# Redesigning a minibinder against an arsenate reductase family protein

The target was an arsenate reductase family protein from Bacillota, possibly a single domain of it, and the binder was a helical miniprotein of 94 residues.

Target sequence: MKTLFICYPKCSTCQKAKKHLIEAAVEFEEQHIVNSTPTSEQLKKYHEMSGLPLKRLFNTSGNSYKALNLKDKFDSLSDQEAYDLLASDGMLIKRPILVLENQVFFGYNKDQWPQ

Starting binder: MKKKKKKKKKKKKLDEVFEEIERLNRIFRERHPKNAEQFAEFERRLEEIREKGSRLFALAALLGFRYRLEDAGFEDPPEFQRVARRLEELIESQ

Predicted starting complex, target first:
């Protein structure tokens, strides 16, 4: 199964993460997080594979999170509503996403990613 | 009694905001062949988002559309600003 790297190409963190994968000789497919935002169903699957708390899927420091006033509304969201919101605005998603066979990472983690 | 009529009127206005986002997305798709696939993908996404039907999701759809426009090279078009203002007015009427 081929590794999937979901990113915003103009984001400096994503550029750094892509360099990491290339230097580690990891073969991957690239998916644009804005033009080809993961679906709600895919986000549910990735969330389960990440083992993270739901809030960690969100770019909580980003302008979309602030504009939606999610600081005040997050706790009232069902899981399904959260996935639907993330699928509606790709800039709301914590990026990059690295999808491996049995594990998914949200955000770049130099120490935990394939070396 | 009057609460039902007010709620129906606000739902109708929210539907109009979604229709305007959909219309603008089609205009950009038709006028910009280089980016047509990107806007066609968003058209399907908008159908799903509209089914949720809330002001939160309308705002999320608007923000998602703005970023798709920016990625395609269109920074804050006036047509987008008008739709954004209408949604803001609808939210504030609560």
């Amino acid at each position: 199964m081929k590794t999937l790297f979901i990113c915003y190409p103009k984001c400096s963190t994503c550029q750094k993460a892509k360099k990491h994968l290339i230097e580690a000789a990891v073969e991957f497919e690239e998916q644009h997080i804005v033009n080809s935002t993961p679906t709600s169903e895919q986000l549910k699957k990735y969330h389960e594979m990440s083992g993270l708390p739901l809030k960690r899927l969100f770019n909580t420091s980003g302008n979309s999170y602030k504009a939606l006033n999610l600081k005040d509304k997050f706790d009232s969201l069902s899981d399904q509503e959260a996935y639907d919101l993330l699928a509606s605005d790709g800039m709301l998603i914590k990026r990059p996403i690295l999808v491996l066979e049995n594990q998914v990472f949200f955000g770049y983690n130099k120490d935990q990613w394939p070396q | 009694m009057k609460k039902k009529k007010k709620k129906k009127k606000k739902k109708k206005k929210l539907d109009e905001v979604f229709e305007e986002i959909e219309r603008l997305n089609r205009i950009f798709r038709e006028r910009h062949p280089k980016n047509a696939e990107q806007f066609a993908e968003f058209e399907r996404r908008l159908e799903e988002i509209r089914e949720k039907g809330s002001r939160l999701f309308a705002l999320a759809a608007l923000l998602g559309f703005r970023y798709r426009l920016e990625d395609a090279g269109f920074e804050d078009p006036p047509e987008f600003q008008r739709v954004a203002r209408r949604l803001e007015e609808l939210i504030e009427s609560q």

The site on the target combined a helical surface, including A67, L68, E81, D84, L85, S88 and M91, with the strand residue H32 and loop residues such as V34, N35, T37 and D89. The binder faced it with its second and third helices. All structures and effects on binding described here were computed, not measured, and reflect how a structure prediction model judged the interface.

## Round 1: R44K/R86L

Neither R44, in the binder's second helix, nor R86, in its fourth, had a steady contact with the target. The R44K/R86L variant was predicted to bind more strongly than the starting design and was carried forward. The new side chains also lacked steady contacts, and binder R55 came near the like charge of target K73, so the contacts did not explain the gain.

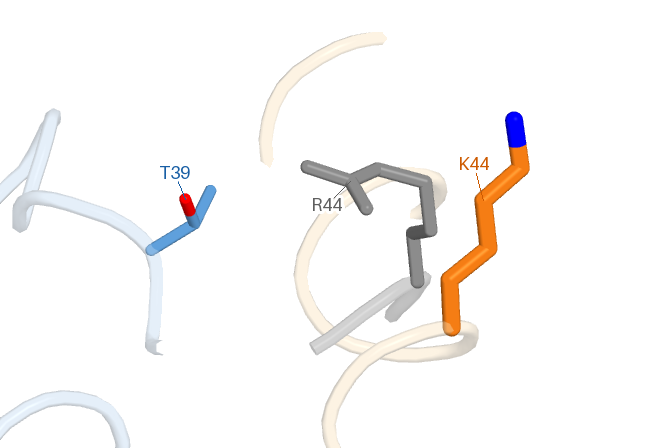
R44K near target T39, with the old side chain in gray, the new one in orange and target residues in blue. Here and below, any dashes link polar atoms that lie close in one sampled model; some don't hold up in repeat predictions, and the text doesn't count them.

## Round 2: R45F/Y67V

Binder R45, in the second helix, hydrogen-bonded to the target backbone at T37, P38 and A87, while Y67, in the third, rested against D89 and M91. Relative to the best design so far, R45F/Y67V weakened the predicted association and was set aside. The binder adopted a different pose, with F45 against S88 and D89 and V67 reaching only M91. Removing polar groups from both positions may have loosened its hold on the loops.

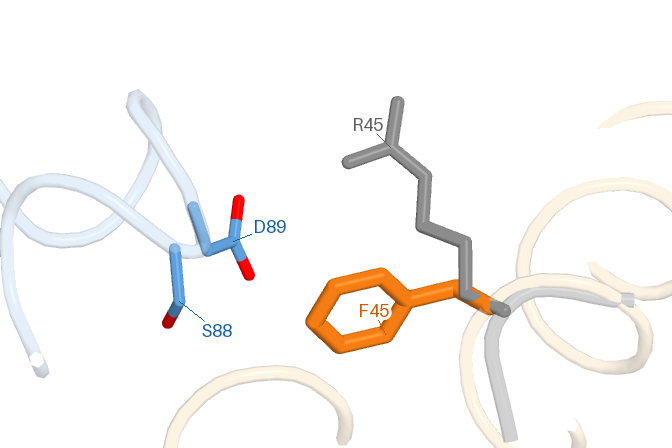
R45F with target S88 and D89, the old binder superposed on the new pose.

## Round 3: L63Y/R68W

In the binder's third helix, L63 lay against target S64, A67 and L68, and R68 brushed V34, N35 and T37. The computed outcome of L63Y/R68W was a large loss of binding. Y63 no longer reached S64, W68 only grazed the loop, and binder R45 lost its backbone bonds to T37 and P38. The bulky rings may have disturbed the seating of the helices.

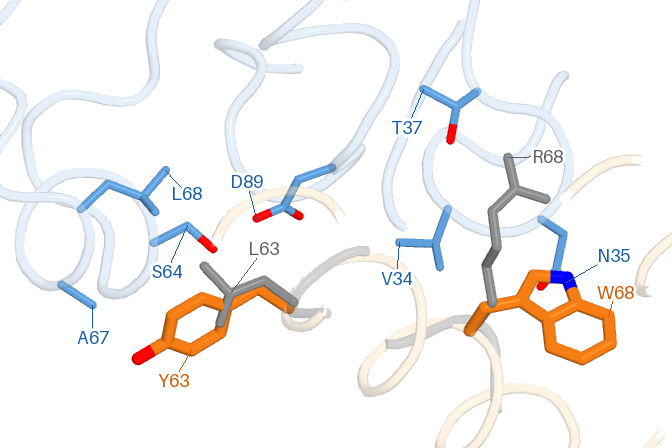
L63Y/R68W with target V34, N35, T37, S64, A67 and L68.

## Round 4: F57L/A60P

Binder F57 covered target E81, D84 and L85, and A60, a turn along the third helix, touched L68. With F57L/A60P, the predicted affinity was neither raised nor lowered, and the edits were not kept. L57 retained D84 and L85, while P60 reached both L68 and L85. Proline usually strains a helix, but preserved nonpolar contact may have compensated.

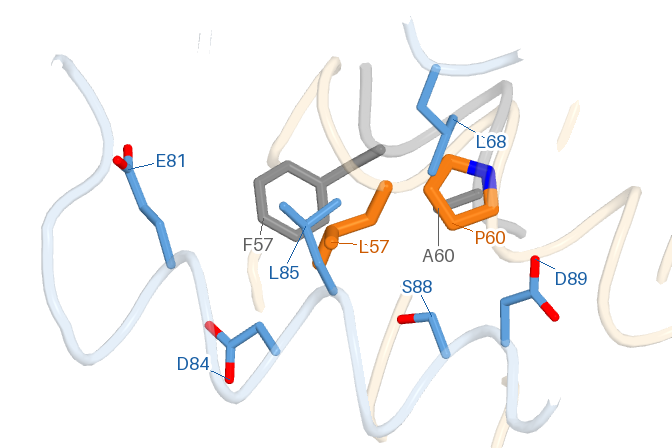
F57L/A60P with target L68, E81, D84 and L85.

## Round 5: L56F/R68L

Binder L56, in the third helix, bridged target L68 and L85, while R68 lightly touched the loop around N35. Introducing L56F/R68L brought a steep decline in modelled binding. The pose shifted, F56 left L68 for K73 and L77 while keeping L85, and L68 of the binder made only glancing contact. The ring may have been too large for the space between the target leucines, although losing the arginine could also have mattered.

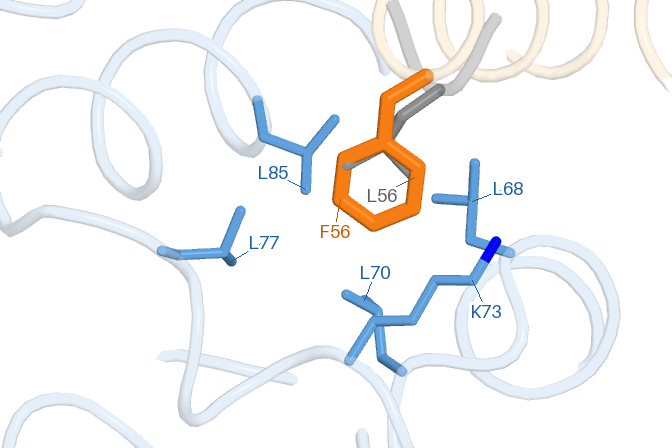
L56F with target L68, K73, L77 and L85.

## Round 6: L59E/A60G

Binder L59 and A60 both leaned on target L68. In silico, L59E/A60G looked like a severe downgrade. Neither replacement made more than faint contact, and new hydrogen bonds from binder R68 to T37 and S88 did not rescue the design. A carboxylate and a glycine probably left the target leucine poorly covered, and glycine also tends to destabilize helices.

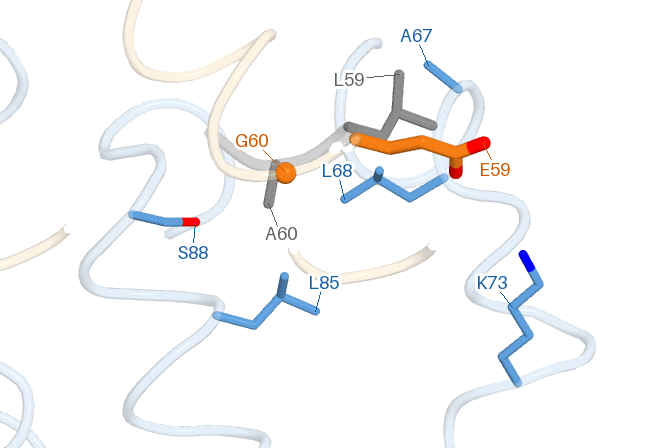
L59E/A60G with target A67, L68, K73, L85 and S88.

## Round 7: Q38M/K52R

In the binder's second helix, Q38 had no steady contact at this stage, and K52 formed a salt bridge with target D84. The Q38M/K52R variant was predicted to bind more strongly than the best design so far, and replaced it. M38 settled against N35, and R52 paired with both E81 and D84, as its broad guanidinium group allows. Either edit could have supplied the gain, which came despite binder R45 losing its backbone bonds to T37 and P38.

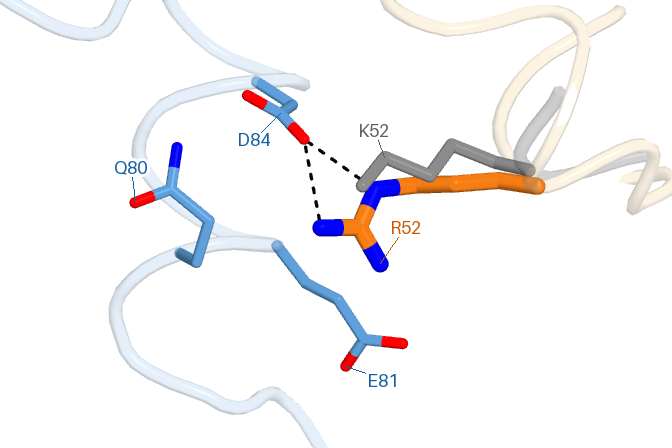
K52R with target Q80, E81 and D84.

## Round 8: L63F/R68E

Binder L63 touched target S64 and L68, while R68 now lay against V34 and hydrogen-bonded to T37 and the S88 backbone. L63F/R68E greatly weakened the predicted association. F63 exchanged S64 for A67, and E68 merely skimmed V34 and N35. Glutamate cannot donate hydrogen bonds as arginine does, a plausible cause, though the ring at 63 may have contributed.

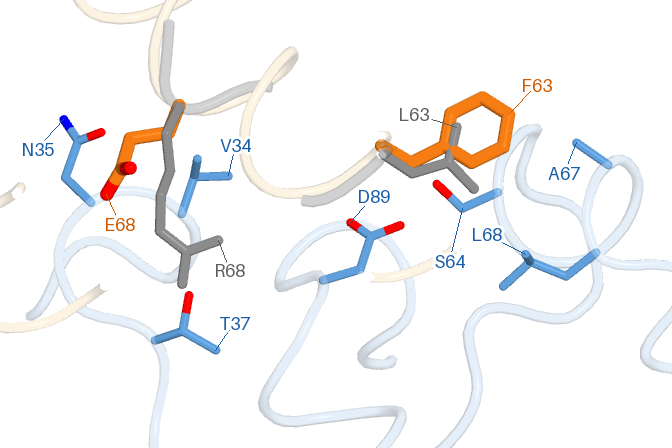
L63F/R68E with target V34, N35, T37, S64, A67 and L68.

## Round 9: L56Y/F57W

Binder L56 contacted target L68 and L85, and F57 spanned E81, D84 and L85. The computed outcome of L56Y/F57W was a large loss of binding. W57 kept the same partners, but Y56 traded L85 for K73, and binder A60 lost L68. As in round 5, a ring at 56 reached only one of the target leucines, and the added bulk may have crowded this patch.

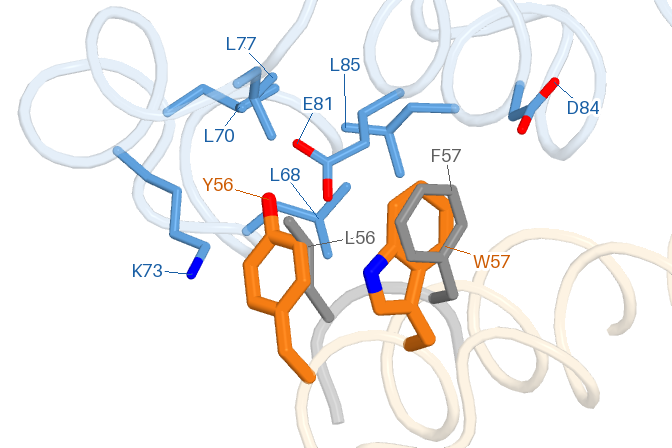
L56Y/F57W with target L68, K73, E81, D84 and L85.

## Round 10: L63V/Y67F

Binder L63 sat against target S64 and L68, and Y67 against D89 and M91. With L63V/Y67F, the predicted affinity was sharply lowered. V63 no longer reached L68, and F67 exchanged D89 for V34. Valine was probably too short, phenylalanine lacked a polar group to suit the aspartate, or both.

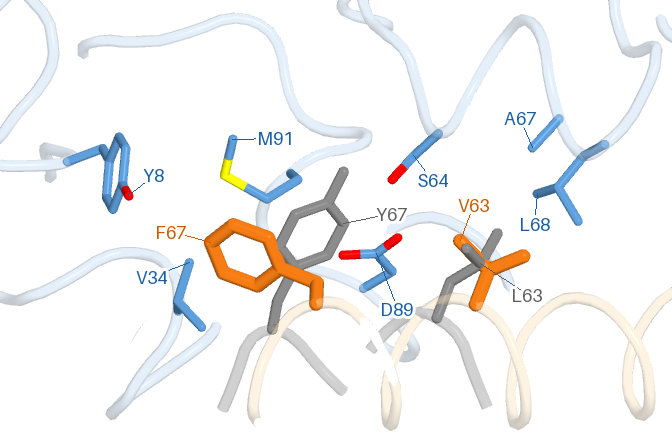
L63V/Y67F with target V34, S64, L68, D89 and M91.

## Round 11: F57Q/L63K

Binder F57 and L63 supplied nonpolar contact to target L85 and L68, respectively. Introducing F57Q/L63K gave a steep decline in modelled binding. Q57 hardly met the surface, K63 lay beside A67 and L68, and contacts made by binder M38, R45 and R52 fell away. Polar and charged groups were presumably poor partners for the target leucines.

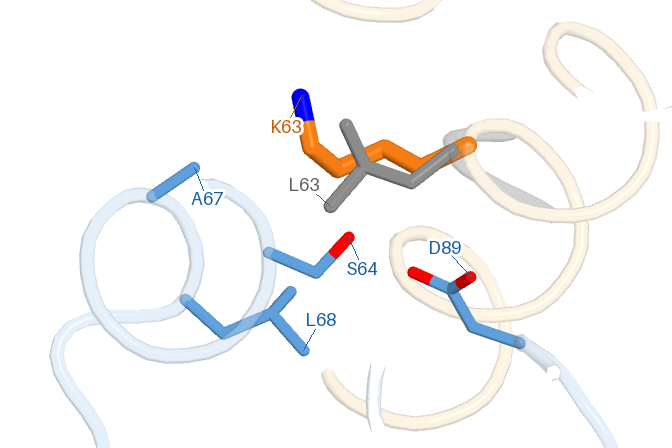
L63K with target S64, A67, L68 and D89.

## Round 12: R45L/E48I

In the binder's second helix, R45 rested on target A87 and E48 grazed S40. In silico, R45L/E48I looked like a downgrade. Neither new side chain found a steady contact. Together with round 2, this suggested that position 45 benefited from arginine's reach and polarity, although neither round isolated it.

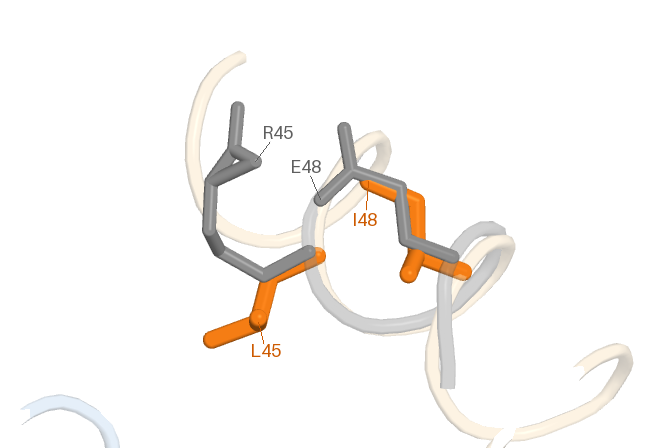
R45L/E48I, with the old binder superposed on the new pose and no target residue close enough to draw.

## Round 13: R52E/G64N

Binder R52 formed salt bridges with target E81 and D84, and G64, in the third helix, lay just within reach of S88 and D89. The R52E/G64N variant was predicted to bind far less strongly than the best design so far. E52 had no steady contact, N64 pressed against D89, and binder M38, R45 and A60 lost contacts. Charge repulsion at 52 and crowding at 64 were both likely causes.

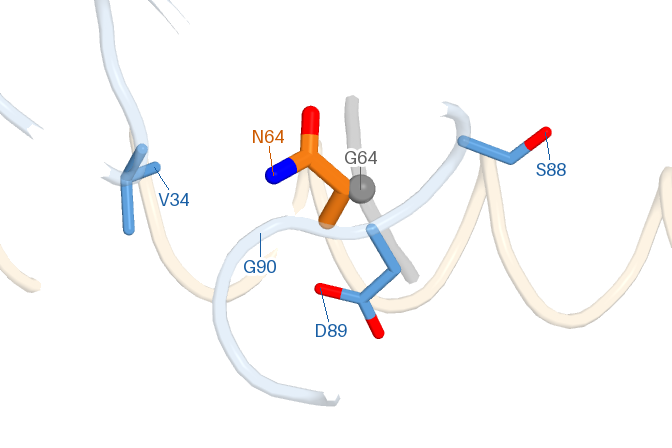
G64N with target V34, S88, D89 and G90.

## Round 14: E48H/D71M

Binder E48 brushed target S40, and D71, in the third helix, hydrogen-bonded to H32. E48H/D71M weakened the predicted association. H48 only grazed D84, whereas M71 nestled against Y8, H32 and V34. This broader nonpolar contact may not have repaid the lost hydrogen bond, although the histidine could have shared the cost.

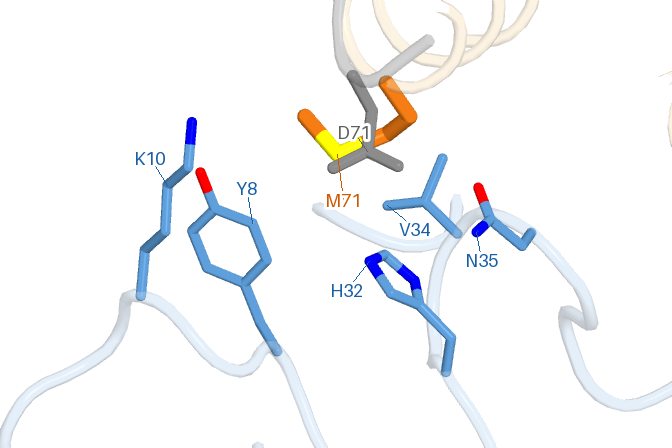
D71M with target Y8, H32 and V34.

## Round 15: G64V/Y67R

Binder G64 lay close to target S88 and D89, and Y67 covered D89 and M91. The computed outcome of G64V/Y67R was a large loss of binding. R67 gained a salt bridge with D89 and a hydrogen bond to S64, but V64 pressed on D89, and binder M38, R45 and R68 lost contacts. As in round 13, a side chain at 64 may have held the helix away from the target.

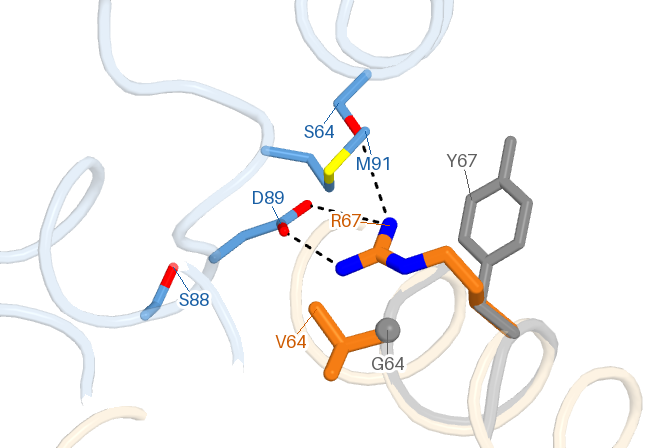
G64V/Y67R with target S64, S88, D89 and M91, the old binder superposed on the new pose.

## Round 16: I49L/Y67H

Binder I49, in the second helix, lightly touched target D84 and S88, while Y67 lay against D89 and M91. With I49L/Y67H, the predicted affinity was raised, and this became the best design so far. L49 fitted against S88, and H67 kept the tyrosine's partners while adding a hydrogen bond to D89. Binder R68 also bonded to the A87 backbone, though R52 lost its salt bridge with E81. A compact polar ring, a better-fitting leucine or both may have helped.

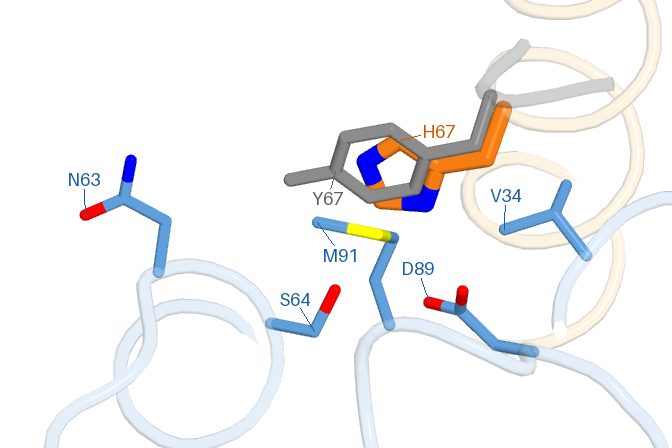
Y67H with target V34, S64, D89 and M91.

## Round 17: E48V/E92R

Binder E48 now sat near the like charge of target D84, while E92, in the fourth helix, had no steady contact. Introducing E48V/E92R produced no real shift in modelled binding, and neither edit was kept. V48 touched D84, and R92 remained out of steady contact. The apparent repulsion had probably cost little.

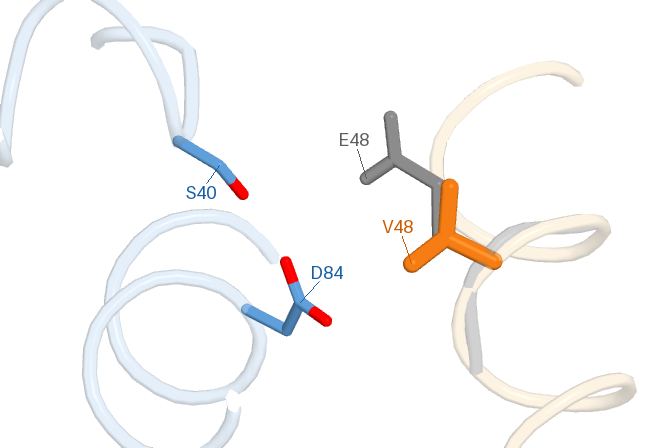
E48V with target S40 and D84.

## Round 18: E48V/L56I

Binder E48 again lay near target D84, and L56 bridged L68 and L85. In silico, E48V/L56I looked like an even trade and was not adopted. V48 touched D84, I56 exchanged L85 for K73, and binder A60 lost L68. Similar contact changes had accompanied the large loss in round 9, suggesting that side-chain bulk mattered more than the exact partners.

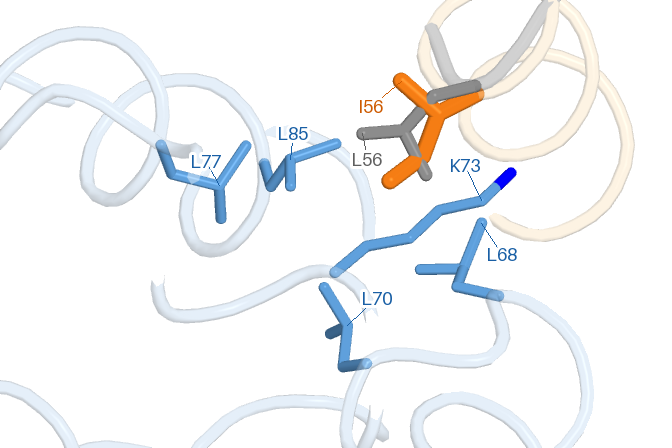
L56I with target L68, K73 and L85.

## The final design

The best design overall came from round 16 and carried Q38M/R44K/I49L/K52R/Y67H/R86L. It was predicted to bind far better than the starting design, with a confidently modelled interface.

Final binder: MKKKKKKKKKKKKLDEVFEEIERLNRIFRERHPKNAEMFAEFEKRLEELRERGSRLFALAALLGFRHRLEDAGFEDPPEFQRVARLLEELIESQ

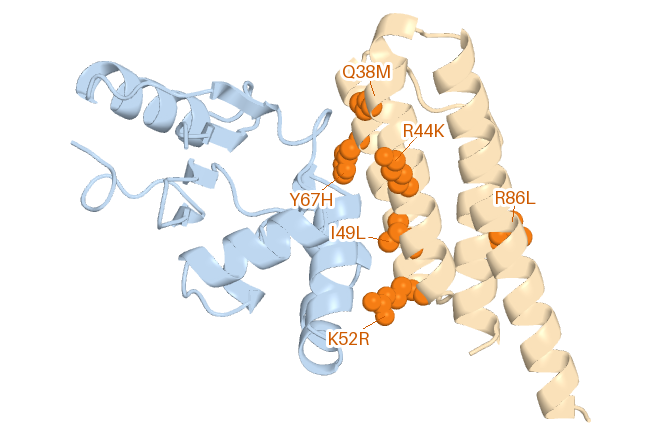
The final complex, with the target in pale blue, the binder in pale orange and side chains that differ from the start as orange spheres.

## What the target wants from a binder

Because edits came in pairs, preferences at single positions remained inferences. The predictions favored a nonpolar face over target L68 and L85, built from binder L56, F57, L59, A60 and L63. Isoleucine at 56, and leucine at 57 together with proline at 60, were tolerated. Every variant with a ring at 56, a charge at 59 or any replacement of L63 fared far worse.

Around this core, the predictions favored arginine at binder position 52 facing target E81 and D84, histidine at 67 beside D89 and M91, arginine at 68 bonding to T37 and the A87 and S88 backbone, and aspartate at 71 bonding to H32. M38, R45 and L49 completed the edge against target N35, A87 and S88. On this evidence, a binder should avoid acidic residues at 52 and 68, nonpolar replacements at 45, 67, 68 and 71, and anything larger than glycine at 64.